Researcher: The target is a putative amidophosphoribosyltransferase from Lewinellaceae, possibly a single domain of it.

Its sequence is: MEVKIACPKCDWEPDGHKHWICDNCSTVFDTFETTGICPSCKKQFKDTECISCTKLSPHLDWYRNLDDWLMEQLAKIRERILADTE

The starting minibinder, 68 residues long, is: MSIKDIILSILIRFVDKTHLKILGIKLLKILKRKKKEAKQFFDSDEDYDEFIEEFEEYVKENNEDYNQ

Modelled complex:
């Protein structure tokens, strides 16, 4: 399973364009390129506004499927190690 | 190299490769929230505890500015 970036409330997926404006320095940026950090003043934004539903959600909640991805990785690593110890 | 060392290496590499250092924070929360599920892939509770300690240290070092 792959990690997916989508609004946690409406499932809108970022399109790679700069939709977010820093409230400290007015820089327009793609918050998913910079992980919630203004590229100019380096202010860290813990929440991200969805342009589709206009709701604010924690930036980390946009990274979907991490639970399943992580358990899958752990299982794959263990299977590989067990196969090597034959 | 033990399973905990291999798991740690892969997770650190994933976080570094994505340039999304704050993802380490979320991965750590998932590991702690789903401790019973995660522990089944480690050889012992002690290995899990050591892994968490090392991964948490990595996350703190790479996200010192996040909670200032």

What is the site like?

Modeller: It is mostly helical, with a hydrophobic stretch formed by target L60, L66, W69, L70, L74, I77 and I81, bordered by charged residues such as target D67 and R78. The binder meets it mainly through its first two helices and the loop between them. Every structure and outcome here comes from prediction, with nothing measured at the bench.

Researcher: Each variant is compared with the parent sequence, the best design so far. What does I22G do?

Modeller: It comes out ahead in the prediction and becomes the parent sequence. In the binder's loop, I22 rests against target T35, H59 and L60, whereas glycine only grazes L60. Binder L20 now reaches target L60 and binder K26 pairs with target D61, though some other packing is lost. Glycine's flexibility may let the loop settle differently.

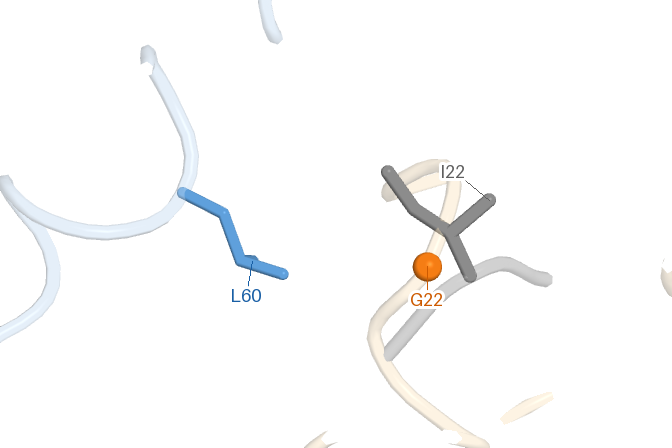
I22G near target L60, with the old binder overlaid on the new pose; old is gray, new orange and target residues blue. In every panel, a dashed line is a polar contact in that particular model; only those that persist from model to model count as bonds in the text.

Researcher: And I10L, in the first helix?

Modeller: Predicted binding is essentially unchanged, so the parent sequence stays. Both isomers lie against target I77, which suggests that their branching matters little here.

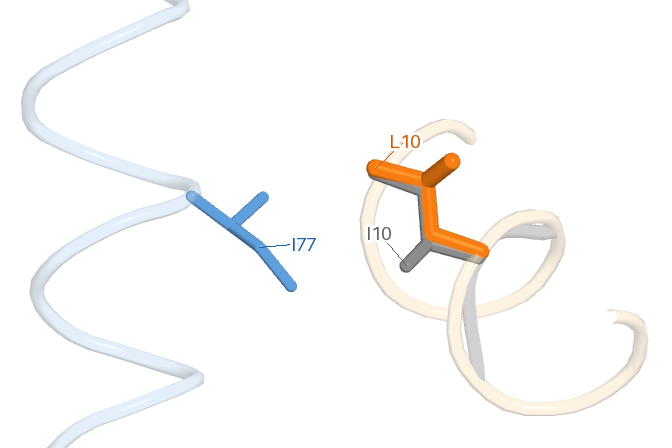
I10L beside target I77.

Researcher: What about A38Y, in the second helix?

Modeller: The modelled interaction gets much weaker. Alanine touches target M71, and tyrosine adds target L70 and L74 plus a hydrogen bond to the backbone of target D67. However, binder R33 loses its salt bridge to target D67, while binder K34 switches from target D68 to D67 and leaves M71. The bulky ring may disturb its neighbours.

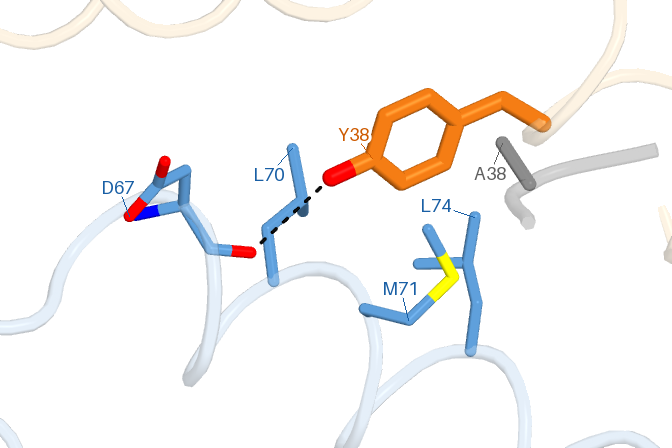
A38Y with target D67, L70, M71 and L74.

Researcher: How does I3V fare?

Modeller: It comes out level in the prediction and is not kept. Near the start of the first helix, the shorter valine holds target I81 but loses target R78, apparently at little cost.

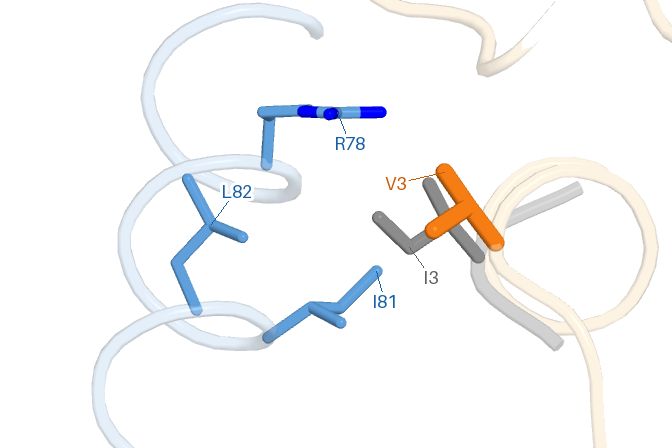
I3V with target R78, I81 and L82.

Researcher: What happens with T18H, in the loop?

Modeller: It is predicted to diminish binding sharply. Threonine and histidine both only brush target T35, so the contacts do not explain the drop.

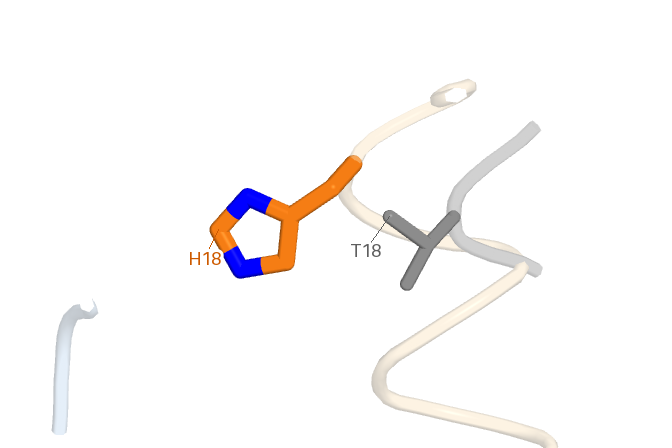
T18H, with no target residue near enough to draw.

Researcher: And E37W, on the second helix?

Modeller: That variant comes out far behind in the prediction. Tryptophan keeps glutamate's contact with target M71 and adds target L74, but binder A38 loses target M71 and binder K34 loses its salt bridge to target D68. The large ring may crowd this part of the interface.

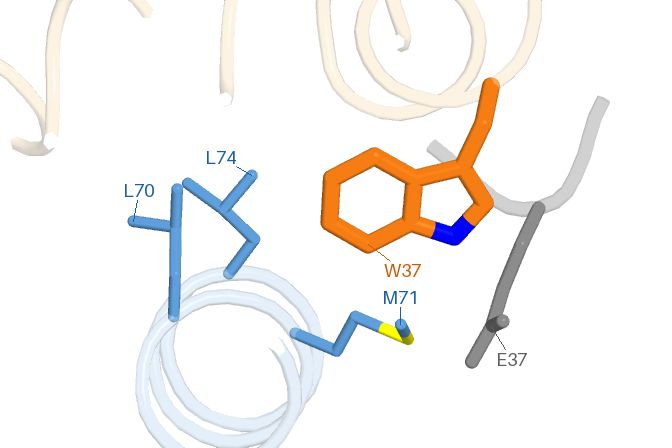
E37W with target L70, M71 and L74.

Researcher: What does F42W do, just past that helix?

Modeller: The modelled interaction gets weaker. Phenylalanine skims target R78, whereas tryptophan settles on target L74. Elsewhere, binder I7 leaves target I77 and binder H19 loses a backbone hydrogen bond to target T35, so accommodating the ring may strain the wider fit.

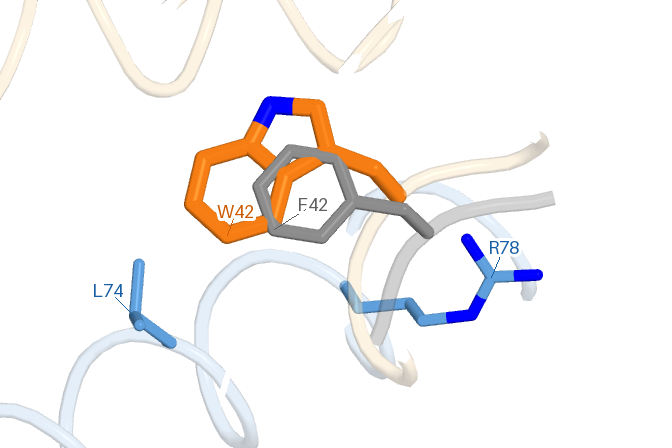
F42W with target L74 and R78.

Researcher: Suppose I7F and A38Y come together?

Modeller: The pair is predicted to diminish binding. In the first helix, binder I7 touches target I77, while F7 spans target L70, Q73, L74 and I77. Binder Y38 makes the same contacts as before, the pose shifts, and binder R33 again loses target D67. The setback is smaller than with A38Y alone, hinting that phenylalanine offsets some of it.

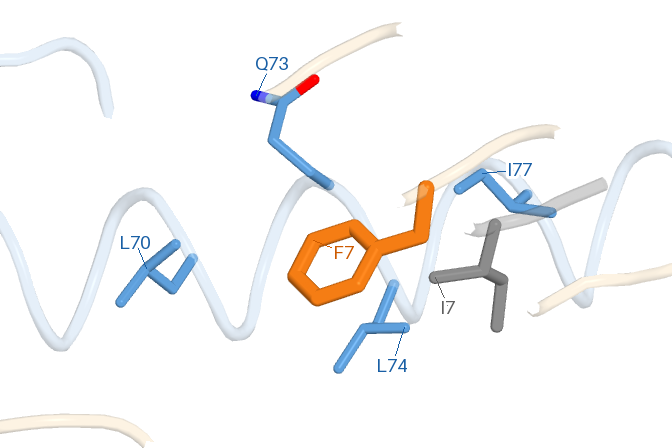
I7F with target L70, Q73, L74 and I77.

Researcher: What about I6E with L23I?

Modeller: The modelled interaction holds steady, and the parent sequence stays. Binder E6 keeps isoleucine's contact with target I81 and adds a salt bridge to target R80. On the second helix, I23 sits more snugly than leucine against target L60 and L66. These added contacts bring no net benefit.

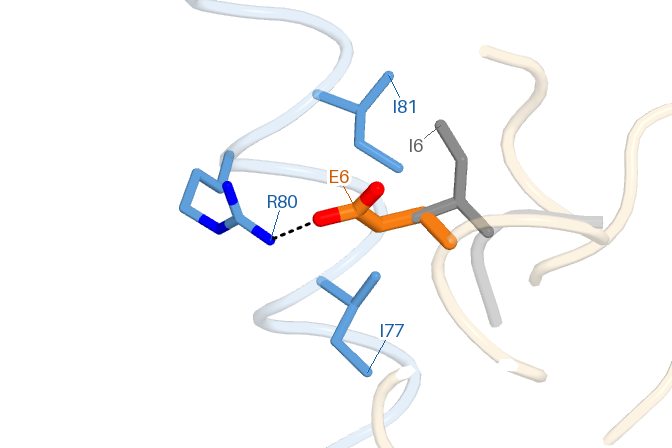
I6E with target I77, R80 and I81.

Researcher: And I3V, L23I and K26I together?

Modeller: They are predicted to boost binding, and all three enter the parent sequence. Binder K26 lies on target L60 and L66 and pairs with target D61, whereas I26 nestles against target T35, L60 and Y63. The pose shifts, and binder R33 takes over the salt bridge. Binder V3 retains target R78 and I81, and position 23 still makes only glancing contact. A branched hydrophobic residue at 26 plausibly suits this largely nonpolar patch, but no variant isolates it.

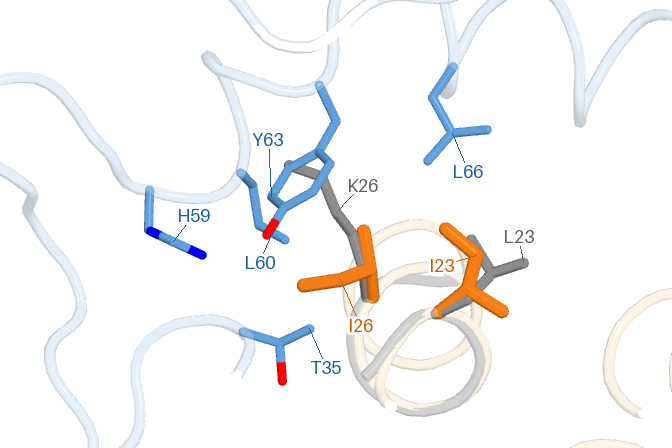
K26I and L23I with target T35, H59, L60, Y63 and L66, the old binder overlaid on the new pose.

Researcher: How do L31W and E37N fare on the second helix?

Modeller: They come out far behind in the prediction. Binder W31 keeps leucine's contact with target L70 and adds target L74, but binder N37 gives up target M71. Binder I30 and A38 also lose target L70 and M71, respectively. Crowding at 31, the shorter side chain at 37, or both could be responsible.

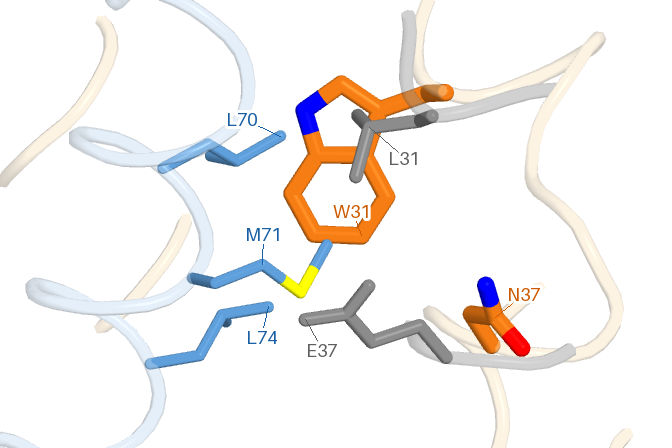
L31W and E37N with target L70, M71 and L74.

Researcher: What follows from I6Q with I30E?

Modeller: The modelled interaction gets far weaker. Binder Q6 still touches target I81. Binder I30 lies against target L66, D67 and L70, and glutamate there loses L70 while placing a negative charge beside D67. Repulsion and lost hydrophobic packing are likely causes, though I6Q may contribute.

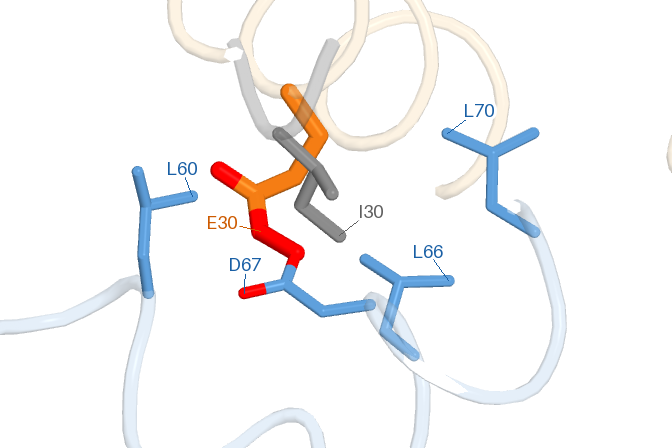
I30E with target L60, L66, D67 and L70.

Researcher: And the combination of I6E, I10L and D65Y?

Modeller: It comes out behind in the prediction. Binder E6 pairs with target R80, and binder L10 adds target Q73 to I77. In the binder's tail, D65 touches target I37 and forms a salt bridge with target K42, both of which tyrosine trades for target T34 and P39. Losing that charge pair may hurt, but its effect is not isolated.

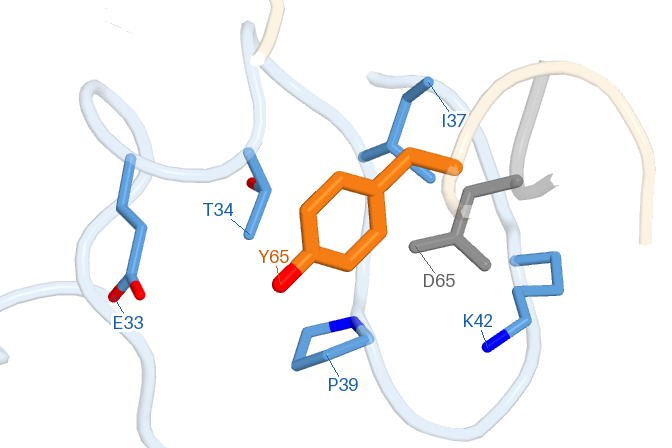
D65Y with target E33, T34, I37, P39 and K42.

Researcher: What does I6E do alone?

Modeller: It is predicted to diminish binding. Glutamate keeps target I81 and gains both target I77 and the salt bridge to target R80, so the contacts offer no explanation. It could account for some of the previous variant's decline. Since it is neutral alongside L23I in an earlier parent sequence, its cost seems to depend on context.

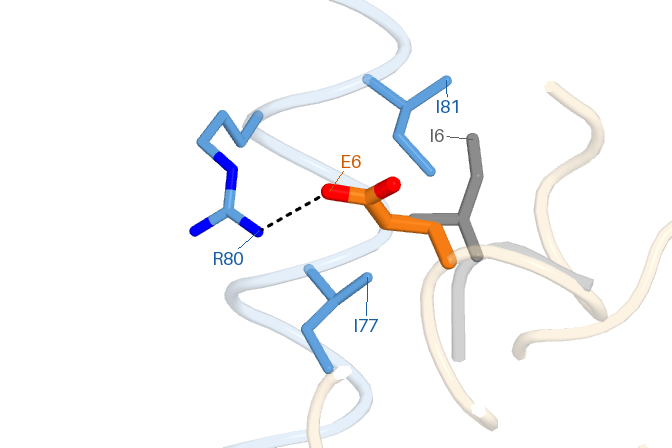
I6E beside target I77, R80 and I81.

Researcher: What about K34R with F41I, both on the second helix?

Modeller: The modelled interaction gets weaker. Binder R34 keeps lysine's salt bridge to target D67, adds one to target D68 and touches target M71. Binder I41, like phenylalanine, meets target L74, A75 and R78. Yet binder E37 and A38 both lose target M71, and binder I7 loses target I77, which may outweigh the gains.

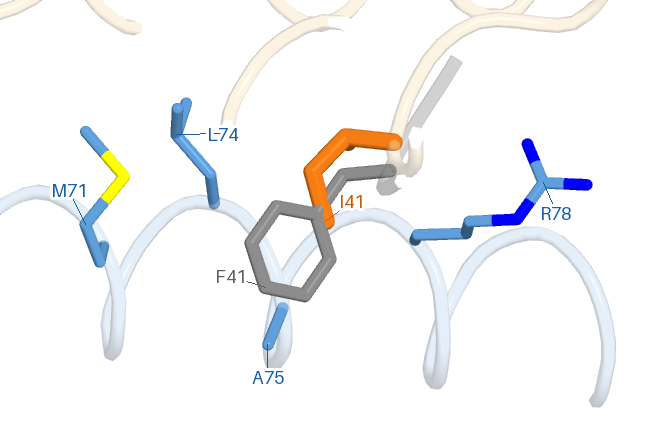
F41I with target M71, L74, A75 and R78.

Researcher: And I7F with I10L?

Modeller: This variant comes out ahead in the prediction, and both substitutions join the parent sequence. Binder F7 keeps isoleucine's contacts with target L74 and I77 and extends to target L70. Position 10 moves from target I77 to Q73, while binder V3 and I6 close in on target I77. The ring probably fills this hydrophobic surface better, consistent with its earlier showing beside A38Y, although leucine may share the credit.

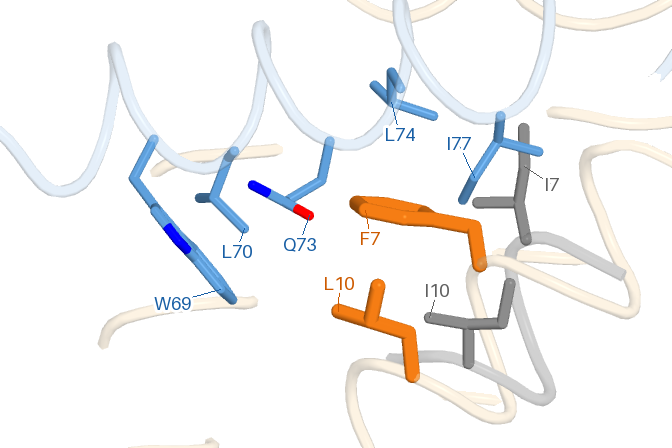
I7F and I10L with target W69, L70, Q73, L74 and I77.

Researcher: How does R13P with E50K fare?

Modeller: It is predicted to diminish binding greatly. Neither original residue has a lasting contact with the target, nor does K50 in the binder's third helix. Binder P13 touches target W69, but binder V3 and I6 lose target I81. Proline lacks the backbone hydrogen that helices rely on and may distort the first helix, though the charge reversal could also matter.

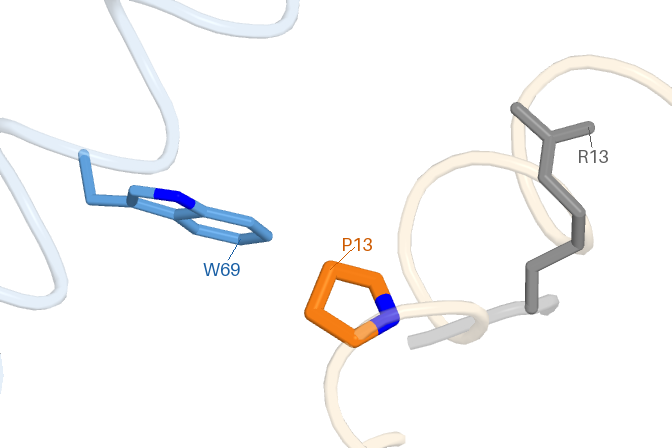
R13P near target W69, with the old binder overlaid on the new pose.

Researcher: What happens with L31P?

Modeller: The modelled interaction gets much weaker. Leucine rests on target L70, which proline scarcely reaches. Binder L20 also loses target E33 and T35, and binder K29 loses its hydrogen bond to target Q44, suggesting that a distorted second helix unsettles the preceding loop too.

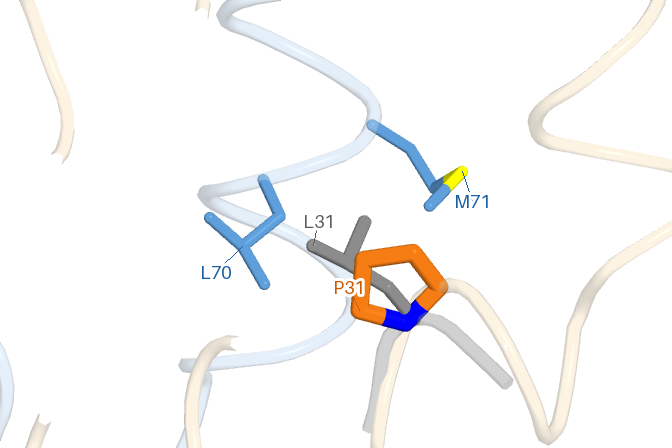
L31P with target L70 and M71.

Researcher: And E37V?

Modeller: It comes out behind in the prediction. Valine touches target M71 as glutamate does, but binder F41 no longer lies against target R78. With tryptophan and asparagine also appearing in weaker variants, glutamate's charge or its preference for helices may matter here.

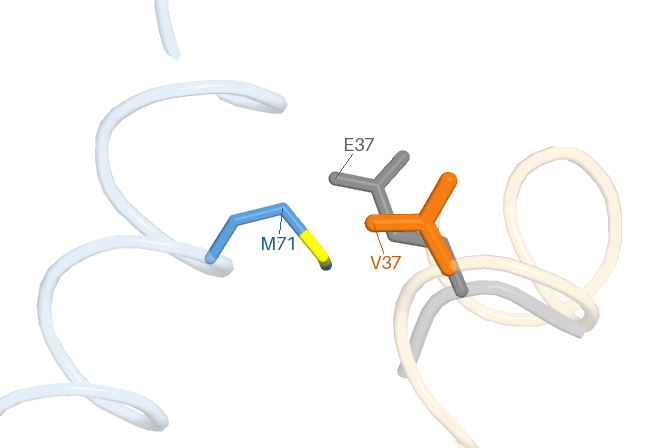
E37V beside target M71.

Researcher: Which design is best overall?

Modeller: The one carrying I3V, I7F, I10L, I22G, L23I and K26I. It comes out far ahead of the start in the prediction, with a confidently modelled interface.

Its sequence is: MSVKDIFLSLLIRFVDKTHLKGIGIILLKILKRKKKEAKQFFDSDEDYDEFIEEFEEYVKENNEDYNQ

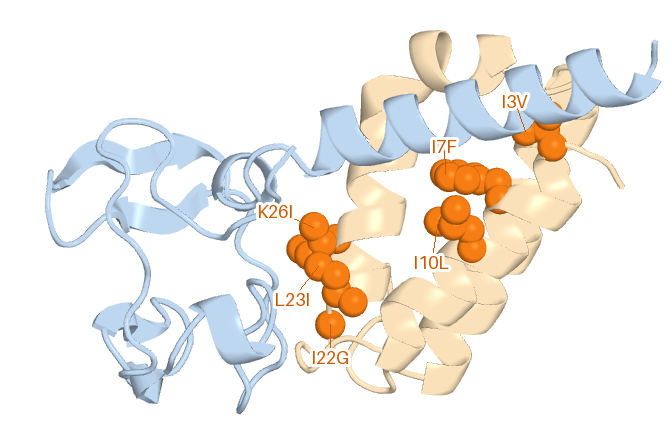
The final complex, with the target pale blue, the binder pale orange and side chains changed from the start as orange spheres.

Researcher: So what does this target want from a binder?

Modeller: The predictions favor a continuous hydrophobic face on two intact helices. On the first, binder V3, I6 and the aromatic F7 cover target L70, L74, I77 and I81, with binder F14 on target W69. On the second, aliphatic I26, L27, I30 and L31 cover target L60, Y63, L66 and L70, while binder F41 lies across target L74, A75 and R78.

They also favor glycine at binder position 22, a small alanine at 38 and glutamate at 37. Complementary charges line the edge, where binder R33, K34 and D65 pair with target D61, D67 and K42, respectively.

The predictions argue against proline within the helices, bulkier rings at binder positions 37, 38 and 42, histidine at 18, glutamate at 6 and probably a negative charge at 30. An extra contact or salt bridge is no guarantee of stronger predicted binding, especially when neighbouring residues lose their packing.